Side-chain substitutions in an antibody Fv against a PadR domain protein

The target is the transcription regulator PadR N-terminal domain-containing protein from Bacillota.

Target sequence: MSKQATQENEQLTDAMFYILLALLEERYGYVIMKYIEELSDGMMQMGPGTLYTLLKKLTKLQWIQQLTSDSRTKTYLITQEGKRILCQEVKRRERMVEDANKALKKGIV

Starting Fv, numbered sequentially along each chain: VH: QVQLVQSGAEVKKPGSSVKVSCKASGYTFSDYEISWVRQAPGQGLEWIGGILILLGAANYNAKFQGRVTITVDKSTTTAYMELSSLRSEDTAVYFCAREDFDDSPSELAVWGQGTTVTVSS VL: DIQMTQSPSSLSASVGDRVTITCKASQSISNDLAWYQQKPGKAPKFLIYAASTRASGVPDRFSGSGSGTDFTLTISSLQPEDFATYFCQQQFSSFYTFGQGTKLEIK

Folding the sequences together gives this model.
């Protein structure tokens, strides 16, 4: 279970963050795009080309897996390492929000 | 230090439901996933499902989809597994286990003591 | 689902023997493989993670090796307390799967 916590040369972008969220359940490309758009209230929209480029990258990083169940449609699912990366990023962003709140409250007072 | 303590043994009739609890202590509850695993008499280990507590995301073995619900109560640091429409083949020992997402080897998987569920008419 | 196949399903051995148990995954799981020991009436005990790393407190007679699809647990000099059932588990996928188990009995 121990893996390098983060690859030092890879940052989790917002698009990758939302893809990992969408793949907490098994989904295929069309559904991934619709899920992200709905979850973000339209703030994150992703075309098929960008999606498949990122799916390929995330698969190579082993943060997601492509499932072998077969039809014309390939499906994807987050791995345990992908879950770890996702949770680490959520904690990082929570800390940033906390820091910003402290700074903004001092500026108001 | 890290502990998972499960609720006591249950005897159930077919068609009823069972809800097993798993009280966690000694660590930050929301930092880890809790899995449920069962073992029928004389059989191997079977993963039922798990919940990623930080995000409230549960996933289930397809064999149990539609009959199992995994939930948590963060205020009491307790996980629950409810299995409905019980049948005799659901007779097993049910374990909760904490899965380690950290890269610290000393925080490896921790198991509850097991809860025996017997389904008989 | 990633299927895990152990062999043998059982074996008999004597104290002092070297024993080897294998586990094969239906697809690559990198090194995300754990080994557990289970005695009757008890919860599984965590032995090995990341294919080859011993959990805290596990004697050094237990060793694991492999990556990809083929994995091995070795007990270099069997002790009386080592008679148990051993399970492998893949930890790569969000859907965990276990091998069917290997029962190690005293000869």
């Amino acid at each position: 279970m121990s893996k390098q916590a983060t690859q030092e040369n890879e940052q989790l972008t917002d698009a990758m963050f939302y893809i990992l969220l969408a793949l907490l359940e098994e989904r295929y490309g069309y559904v991934i795009m619709k899920y992200i758009e709905e979850l973000s209230d339209g703030m994150m929209q992703m075309g098929p080309g960008t999606l498949y480029t990122l799916l390929k990258k995330l698969t190579k990083l082993q943060w997601i897996q492509q499932l072998t169940s077969d039809s014309r449609t390939k499906t994807y699912l987050i791995t345990q390492e992908g879950k770890r990366i996702l949770c680490q990023e959520v904690k990082r962003r929570e800390r940033m929000v906390e820091d910003a709140n402290k700074a903004l409250k001092k500026g108001i007072v | 230090q890290v502990q998972l303590v499960q609720s006591g043994a249950e005897v159930k009739k077919p068609g009823s439901s069972v809800k097993v609890s798993c009280k966690a202590s000694g660590y930050t509850f929301s930092d880890y996933e809790i899995s449920w695993v069962r073992q029928a008499p004389g059989q191997g280990l079977e993963w039922i499902g798990g919940i990623l507590i930080l995000l409230g995301a549960a996933n289930y073995n397809a064999k149990f989809q539609g009959r199992v619900t995994i939930t948590v109560d963060k205020s009491t640091t307790t996980a629950y597994m409810e299995l409905s429409s019980l049948r005799s083949e659901d007779t097993a020992v049910y374990f909760c286990a904490r899965e380690d997402f950290d890269d610290s080897p000393s925080e490896l998987a921790v198991w509850g003591q097991g809860t025996t569920v017997t389904v008989s008419s | 689902d990633i299927q895990m196949t152990q062999s043998p399903s059982s074996l008999s051995a004597s104290v002092g023997d070297r024993v080897t148990i294998t586990c094969k995954a239906s697809q690559s799981i990198s090194n995300d493989l754990a080994w557990y020991q289970q005695k009757p009436g008890k919860a599984p005990k965590f032995l090995i993670y990341a294919a080859s790393t011993r959990a805290s407190g596990v004697p050094d007679r237990f060793s694991g090796s492999g990556s990809g699809t083929d994995f091995t647990l070795t007990i270099s000099s069997l002790q009386p307390e080592d008679f148990a059932t051993y399970f492998c588990q893949q930890q790569f996928s969000s859907f965990y799967t276990f091998g069917q188990g290997t029962k190690l009995e005293i000869k």

All structures and effects here come from a computer model and its rating of the interface, without confirmation by experiment.

1. VL S94R replaces a serine that lies against target L77 and hydrogen-bonds to the backbone of target I78. In terms of predicted binding, it is a step backward from the starting design, which remains the baseline. The model cannot place this variant reliably, so its contacts are unknown. Arginine is probably too long for a position so close to the target's backbone.

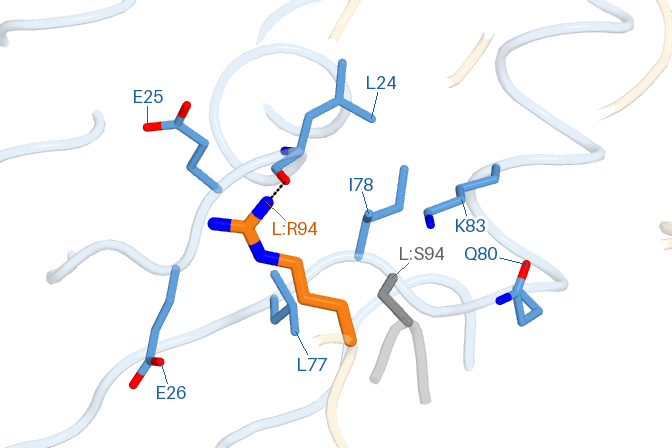
VL S94R with target residues including L77, I78 and K83, showing the old side chain in gray, the new one in orange and the target's residues in blue. Only one of the repeated predictions is pictured each time, with dashes for its possible hydrogen bonds; the description keeps to bonds found in a majority of the models.

2. VL Y96R changes a tyrosine that rests on target Q80 and hydrogen-bonds to it. The variant's predicted affinity increases, and it becomes the baseline. Arginine still lies against target Q80, which gains a hydrogen bond from VH E33 and loses those with the tyrosine and VL S93. Rearranged bonding around this glutamine may explain the gain, although the new positive charge sits close to that of target K83.

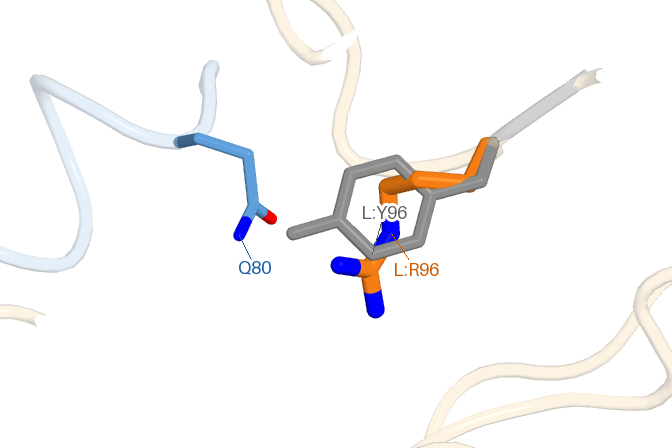
VL Y96R with target Q80.

3. VL F92L alters a phenylalanine that covers target Q62, Q65 and T79, while its backbone hydrogen-bonds to that of target Q80. In predicted binding, the advantage goes to the baseline by a wide margin, so phenylalanine stays. No dependable binding arrangement emerges. Leucine is also hydrophobic, but it likely cannot match a broad, flat ring spread over these polar side chains.

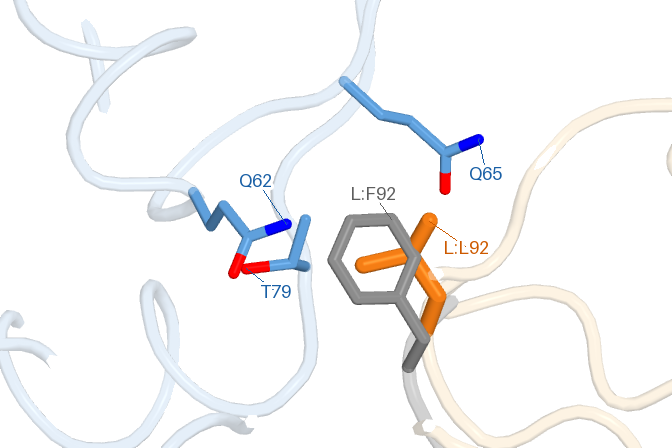
VL F92L with target Q62, Q65 and T79.

4. VH E99A shortens a CDR-H3 glutamate that only grazes target Q80. For modelled binding, this is neither a gain nor a loss, and the baseline is unchanged. Alanine makes no lasting target contact. Target Q80 trades its hydrogen bond with VH E33 for one with VL S93, and VL R96 is no longer near target K83. The glutamate appears dispensable in this setting.

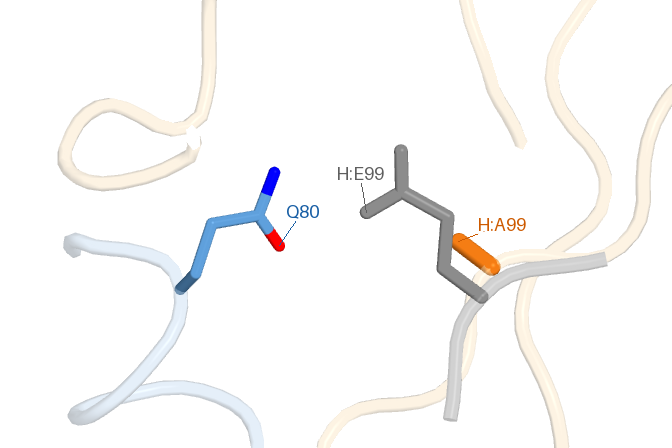
VH E99A with target Q80.

5. VH E99Y puts an aromatic ring in place of the same glutamate at the edge of target Q80. Predicted affinity decreases, and the substitution is dropped. Tyrosine finds no stable target contact, and VH E33 loses its bond to target Q80. Meanwhile, VH A57 meets target L24, and VH N59 bonds to target L24 and K83. These contacts do not explain the decline. Since alanine is tolerated, the ring's bulk may disturb the loop.

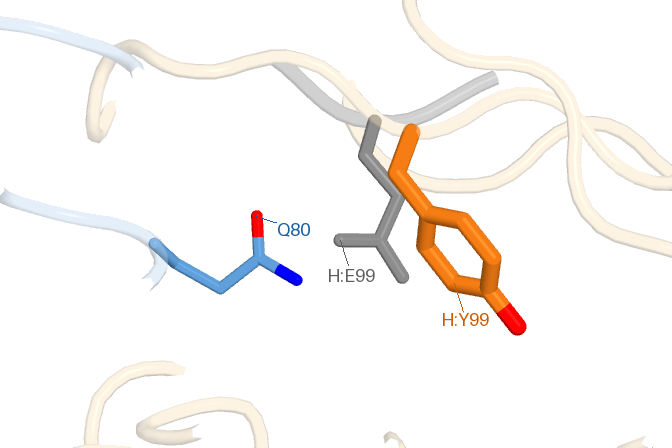
VH E99Y with target Q80.

6. VH A57S adds a hydroxyl to a CDR-H2 alanine in faint contact with target L24. The computed binding comparison strongly favors the baseline, which keeps its alanine. The variant's placement on the target is uncertain. One possible reason is that the hydroxyl must shed water beside a leucine side chain that offers no hydrogen bond in return.

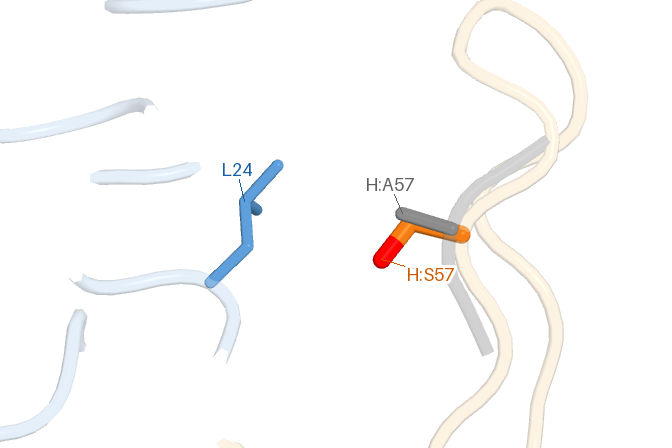
VH A57S with target L24.

7. VL Q91M exchanges a CDR-L3 glutamine that brushes target M1 and Q80. In terms of predicted binding, it is level with the baseline and is not carried forward. Methionine only skims target Q80, and VL R96 no longer sits close to target K83. The glutamine's amide seems to contribute little that a similarly sized nonpolar group cannot.

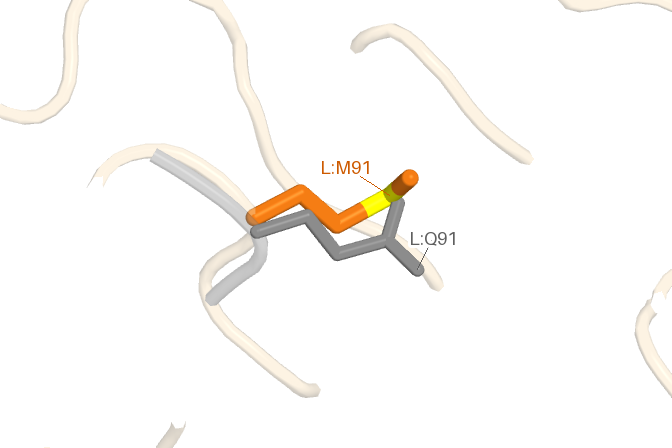
VL Q91M, with no target residue near enough to be drawn.

8. VH F101D puts an acid where a CDR-H3 ring leans on target K83 and R84. The variant's expected affinity falls, so phenylalanine is retained. Aspartate hardly reaches target R84 and forms no salt bridge. The shifts elsewhere match those of the neutral VH E99A, which points to lost packing as the cause. Lysine and arginine have long hydrocarbon stems, and covering them can matter more than offering an opposite charge.

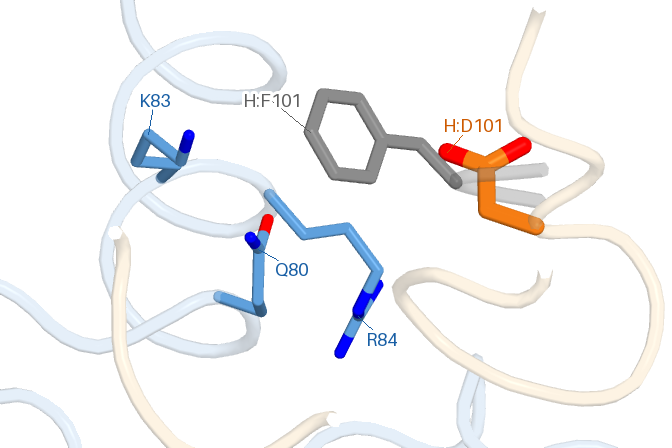
VH F101D with target Q80, K83 and R84.

9. VL Q27L replaces a CDR-L1 glutamine that lightly touches target Q65. Against the baseline, predicted binding is a tie, and glutamine stays. Leucine makes an equally marginal contact with target T68, and VL R96 is again farther from target K83. This position is probably too peripheral for the change in polarity to matter.

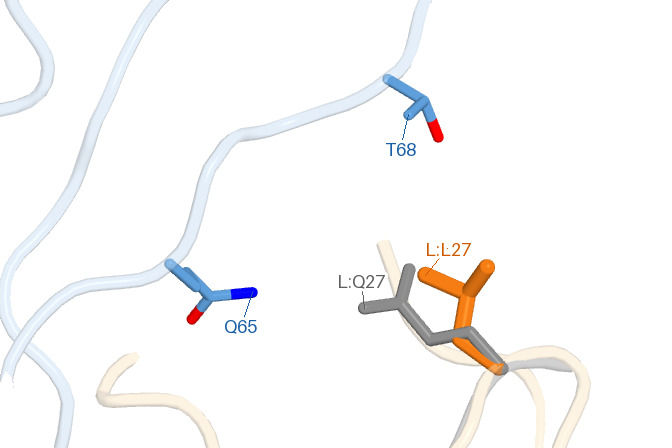
VL Q27L with target Q65 and T68.

10. VH L54A trims a CDR-H2 leucine seated on target C87, V90 and K91. For predicted binding, this is a large step backward, and the baseline stands. The model settles on no trustworthy complex. Those target residues line one face of a helix, and alanine is presumably too short to bury its nonpolar surface.

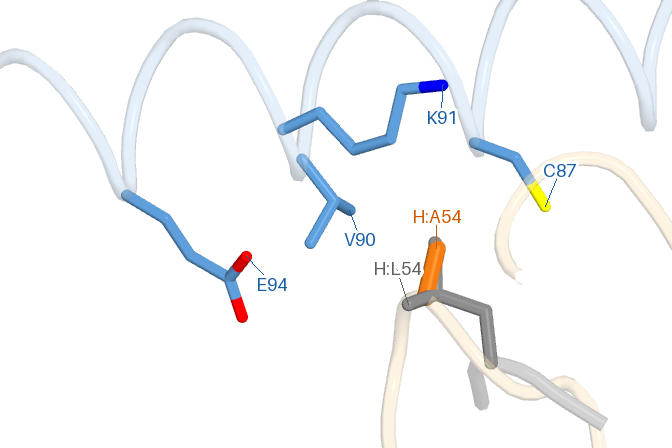
VH L54A with target C87, V90, K91 and E94.

11. VL F95Y adds a hydroxyl to a CDR-L3 ring that rests on target L77. Modelled affinity rises, making this variant the new baseline. Tyrosine preserves that contact and hydrogen-bonds to target E26, while VH A57 closes in on target L24. The likely benefit is a polar bond added at no cost to the existing packing.

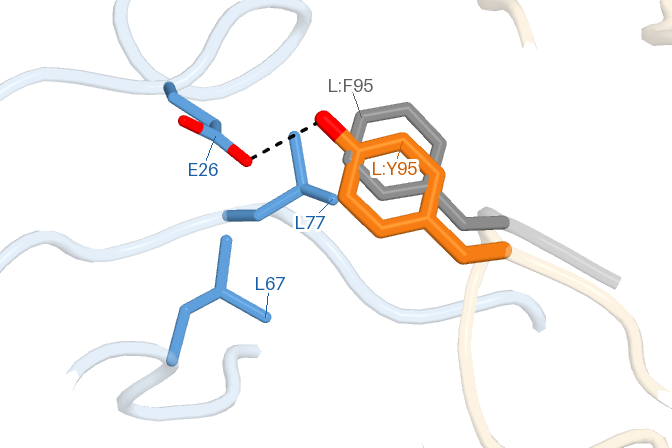
VL F95Y with target E26, L67 and L77.

12. VH N59R replaces a CDR-H2 asparagine that just reaches target K83. The baseline holds a large advantage in predicted binding, so asparagine remains. The modelled complex is too uncertain to supply new contacts. A long, positive side chain may both crowd this spot and repel the target's lysine.

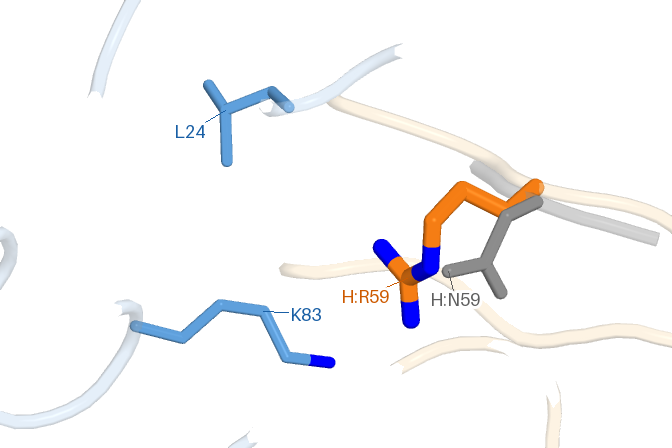
VH N59R with target L24 and K83.

13. VL Y95S swaps the tyrosine that contacts target L77 and bonds to target E26 for a small residue that also bears a hydroxyl. In terms of computed binding, it is a major setback, and tyrosine is kept. Serine loses the hydrogen bond and scarcely meets target L77. Together with the phenylalanine comparison, this suggests that the ring both supplies packing and holds the hydroxyl within reach of its partner.

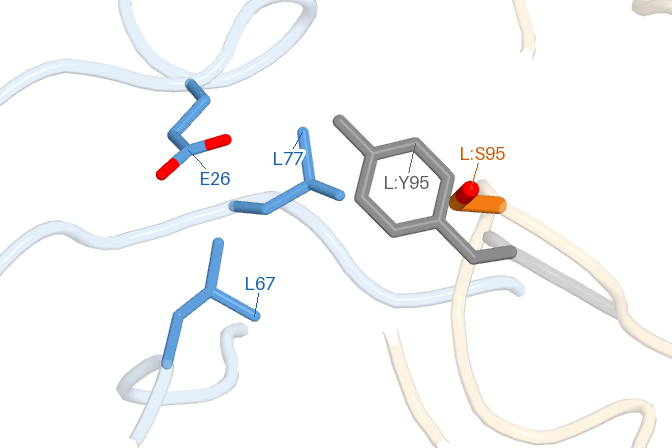
VL Y95S with target E26, L67 and L77.

14. VL Q91Y enlarges the glutamine that now only brushes target Q80. The variant's predicted affinity increases, and it takes over as the baseline. Tyrosine itself makes little contact with target Q80, and VL R96 stops packing there. However, VH N59 gains hydrogen bonds to target K83 and the backbone of target L24. The ring may act indirectly, adjusting how the Fv sits in a way that methionine does not.

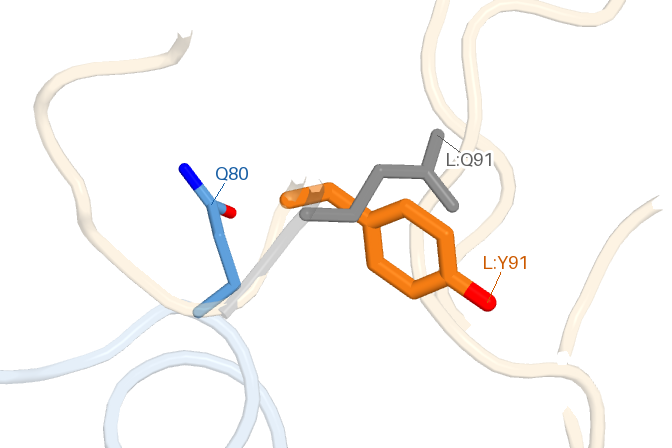
VL Q91Y with target Q80.

15. VH E107G removes the side chain of a CDR-H3 glutamate that has no persistent target contact. Against the baseline, the predicted binding advantage goes to the variant, which is adopted. Glycine does not engage the target either, but VH D103 gains a backbone hydrogen bond with target R84, and VH P105 settles onto target Q80 and E81. Glycine's backbone freedom plausibly lets the loop bend toward this helix.

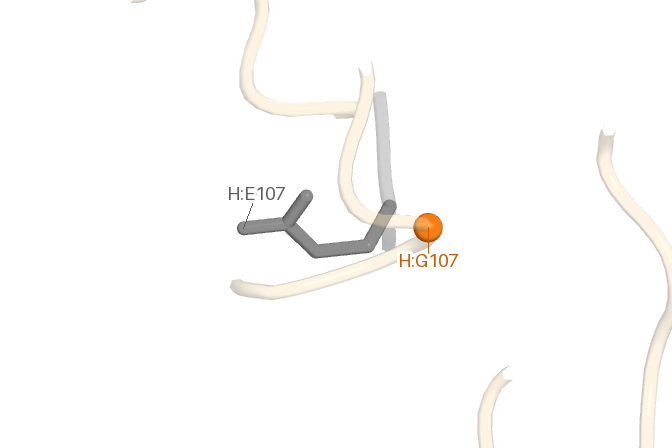
VH E107G, with no target residue near enough to be drawn.

The best design overall combines VL Q91Y+F95Y+Y96R with VH E107G. Its predicted binding is far better than that of the start, and its interface is modelled with confidence.

Final sequence: VH: QVQLVQSGAEVKKPGSSVKVSCKASGYTFSDYEISWVRQAPGQGLEWIGGILILLGAANYNAKFQGRVTITVDKSTTTAYMELSSLRSEDTAVYFCAREDFDDSPSGLAVWGQGTTVTVSS VL: DIQMTQSPSSLSASVGDRVTITCKASQSISNDLAWYQQKPGKAPKFLIYAASTRASGVPDRFSGSGSGTDFTLTISSLQPEDFATYFCQQYFSSYRTFGQGTKLEIK

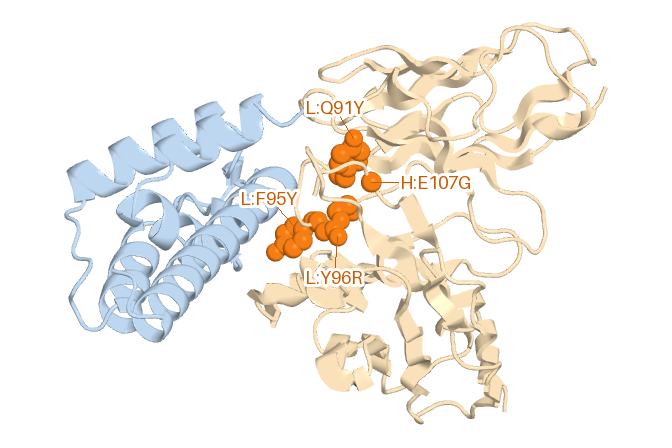
The whole final complex, with the target in pale blue, the binder in pale orange and the side chains that differ from the start as orange spheres.

The predictions favor a binder that covers the target helix from Q80 to K91 with nonpolar side chains and supplies polar partners alongside. VH L52, L54 and L55 lie over target K83, L86, C87, V90 and K91, while the ring of VH F101 rests on target K83 and R84. The acids VH D31 and E33 form salt bridges with target K91 and K83, respectively, although neither is varied here. Beside target L24, the model prefers a small nonpolar residue at VH 57 and a compact, neutral hydrogen-bonding one at VH 59.

CDR-L3 holds the neighboring target strands and loops. The favored residues are phenylalanine at VL 92, serine at VL 94 against the target's backbone, tyrosine at VL 95 to span target L77 and E26, and arginine at VL 96 beside target Q80. Tyrosine at VL 91 and glycine at VH 107 appear to help by positioning other residues.

The predictions argue against shrinking the packing side chains at VH 54, VH 101, VL 92 or VL 95. They also disfavor arginine at VL 94 or VH 59, a hydroxyl at VH 57, and a bulky ring at VH 99.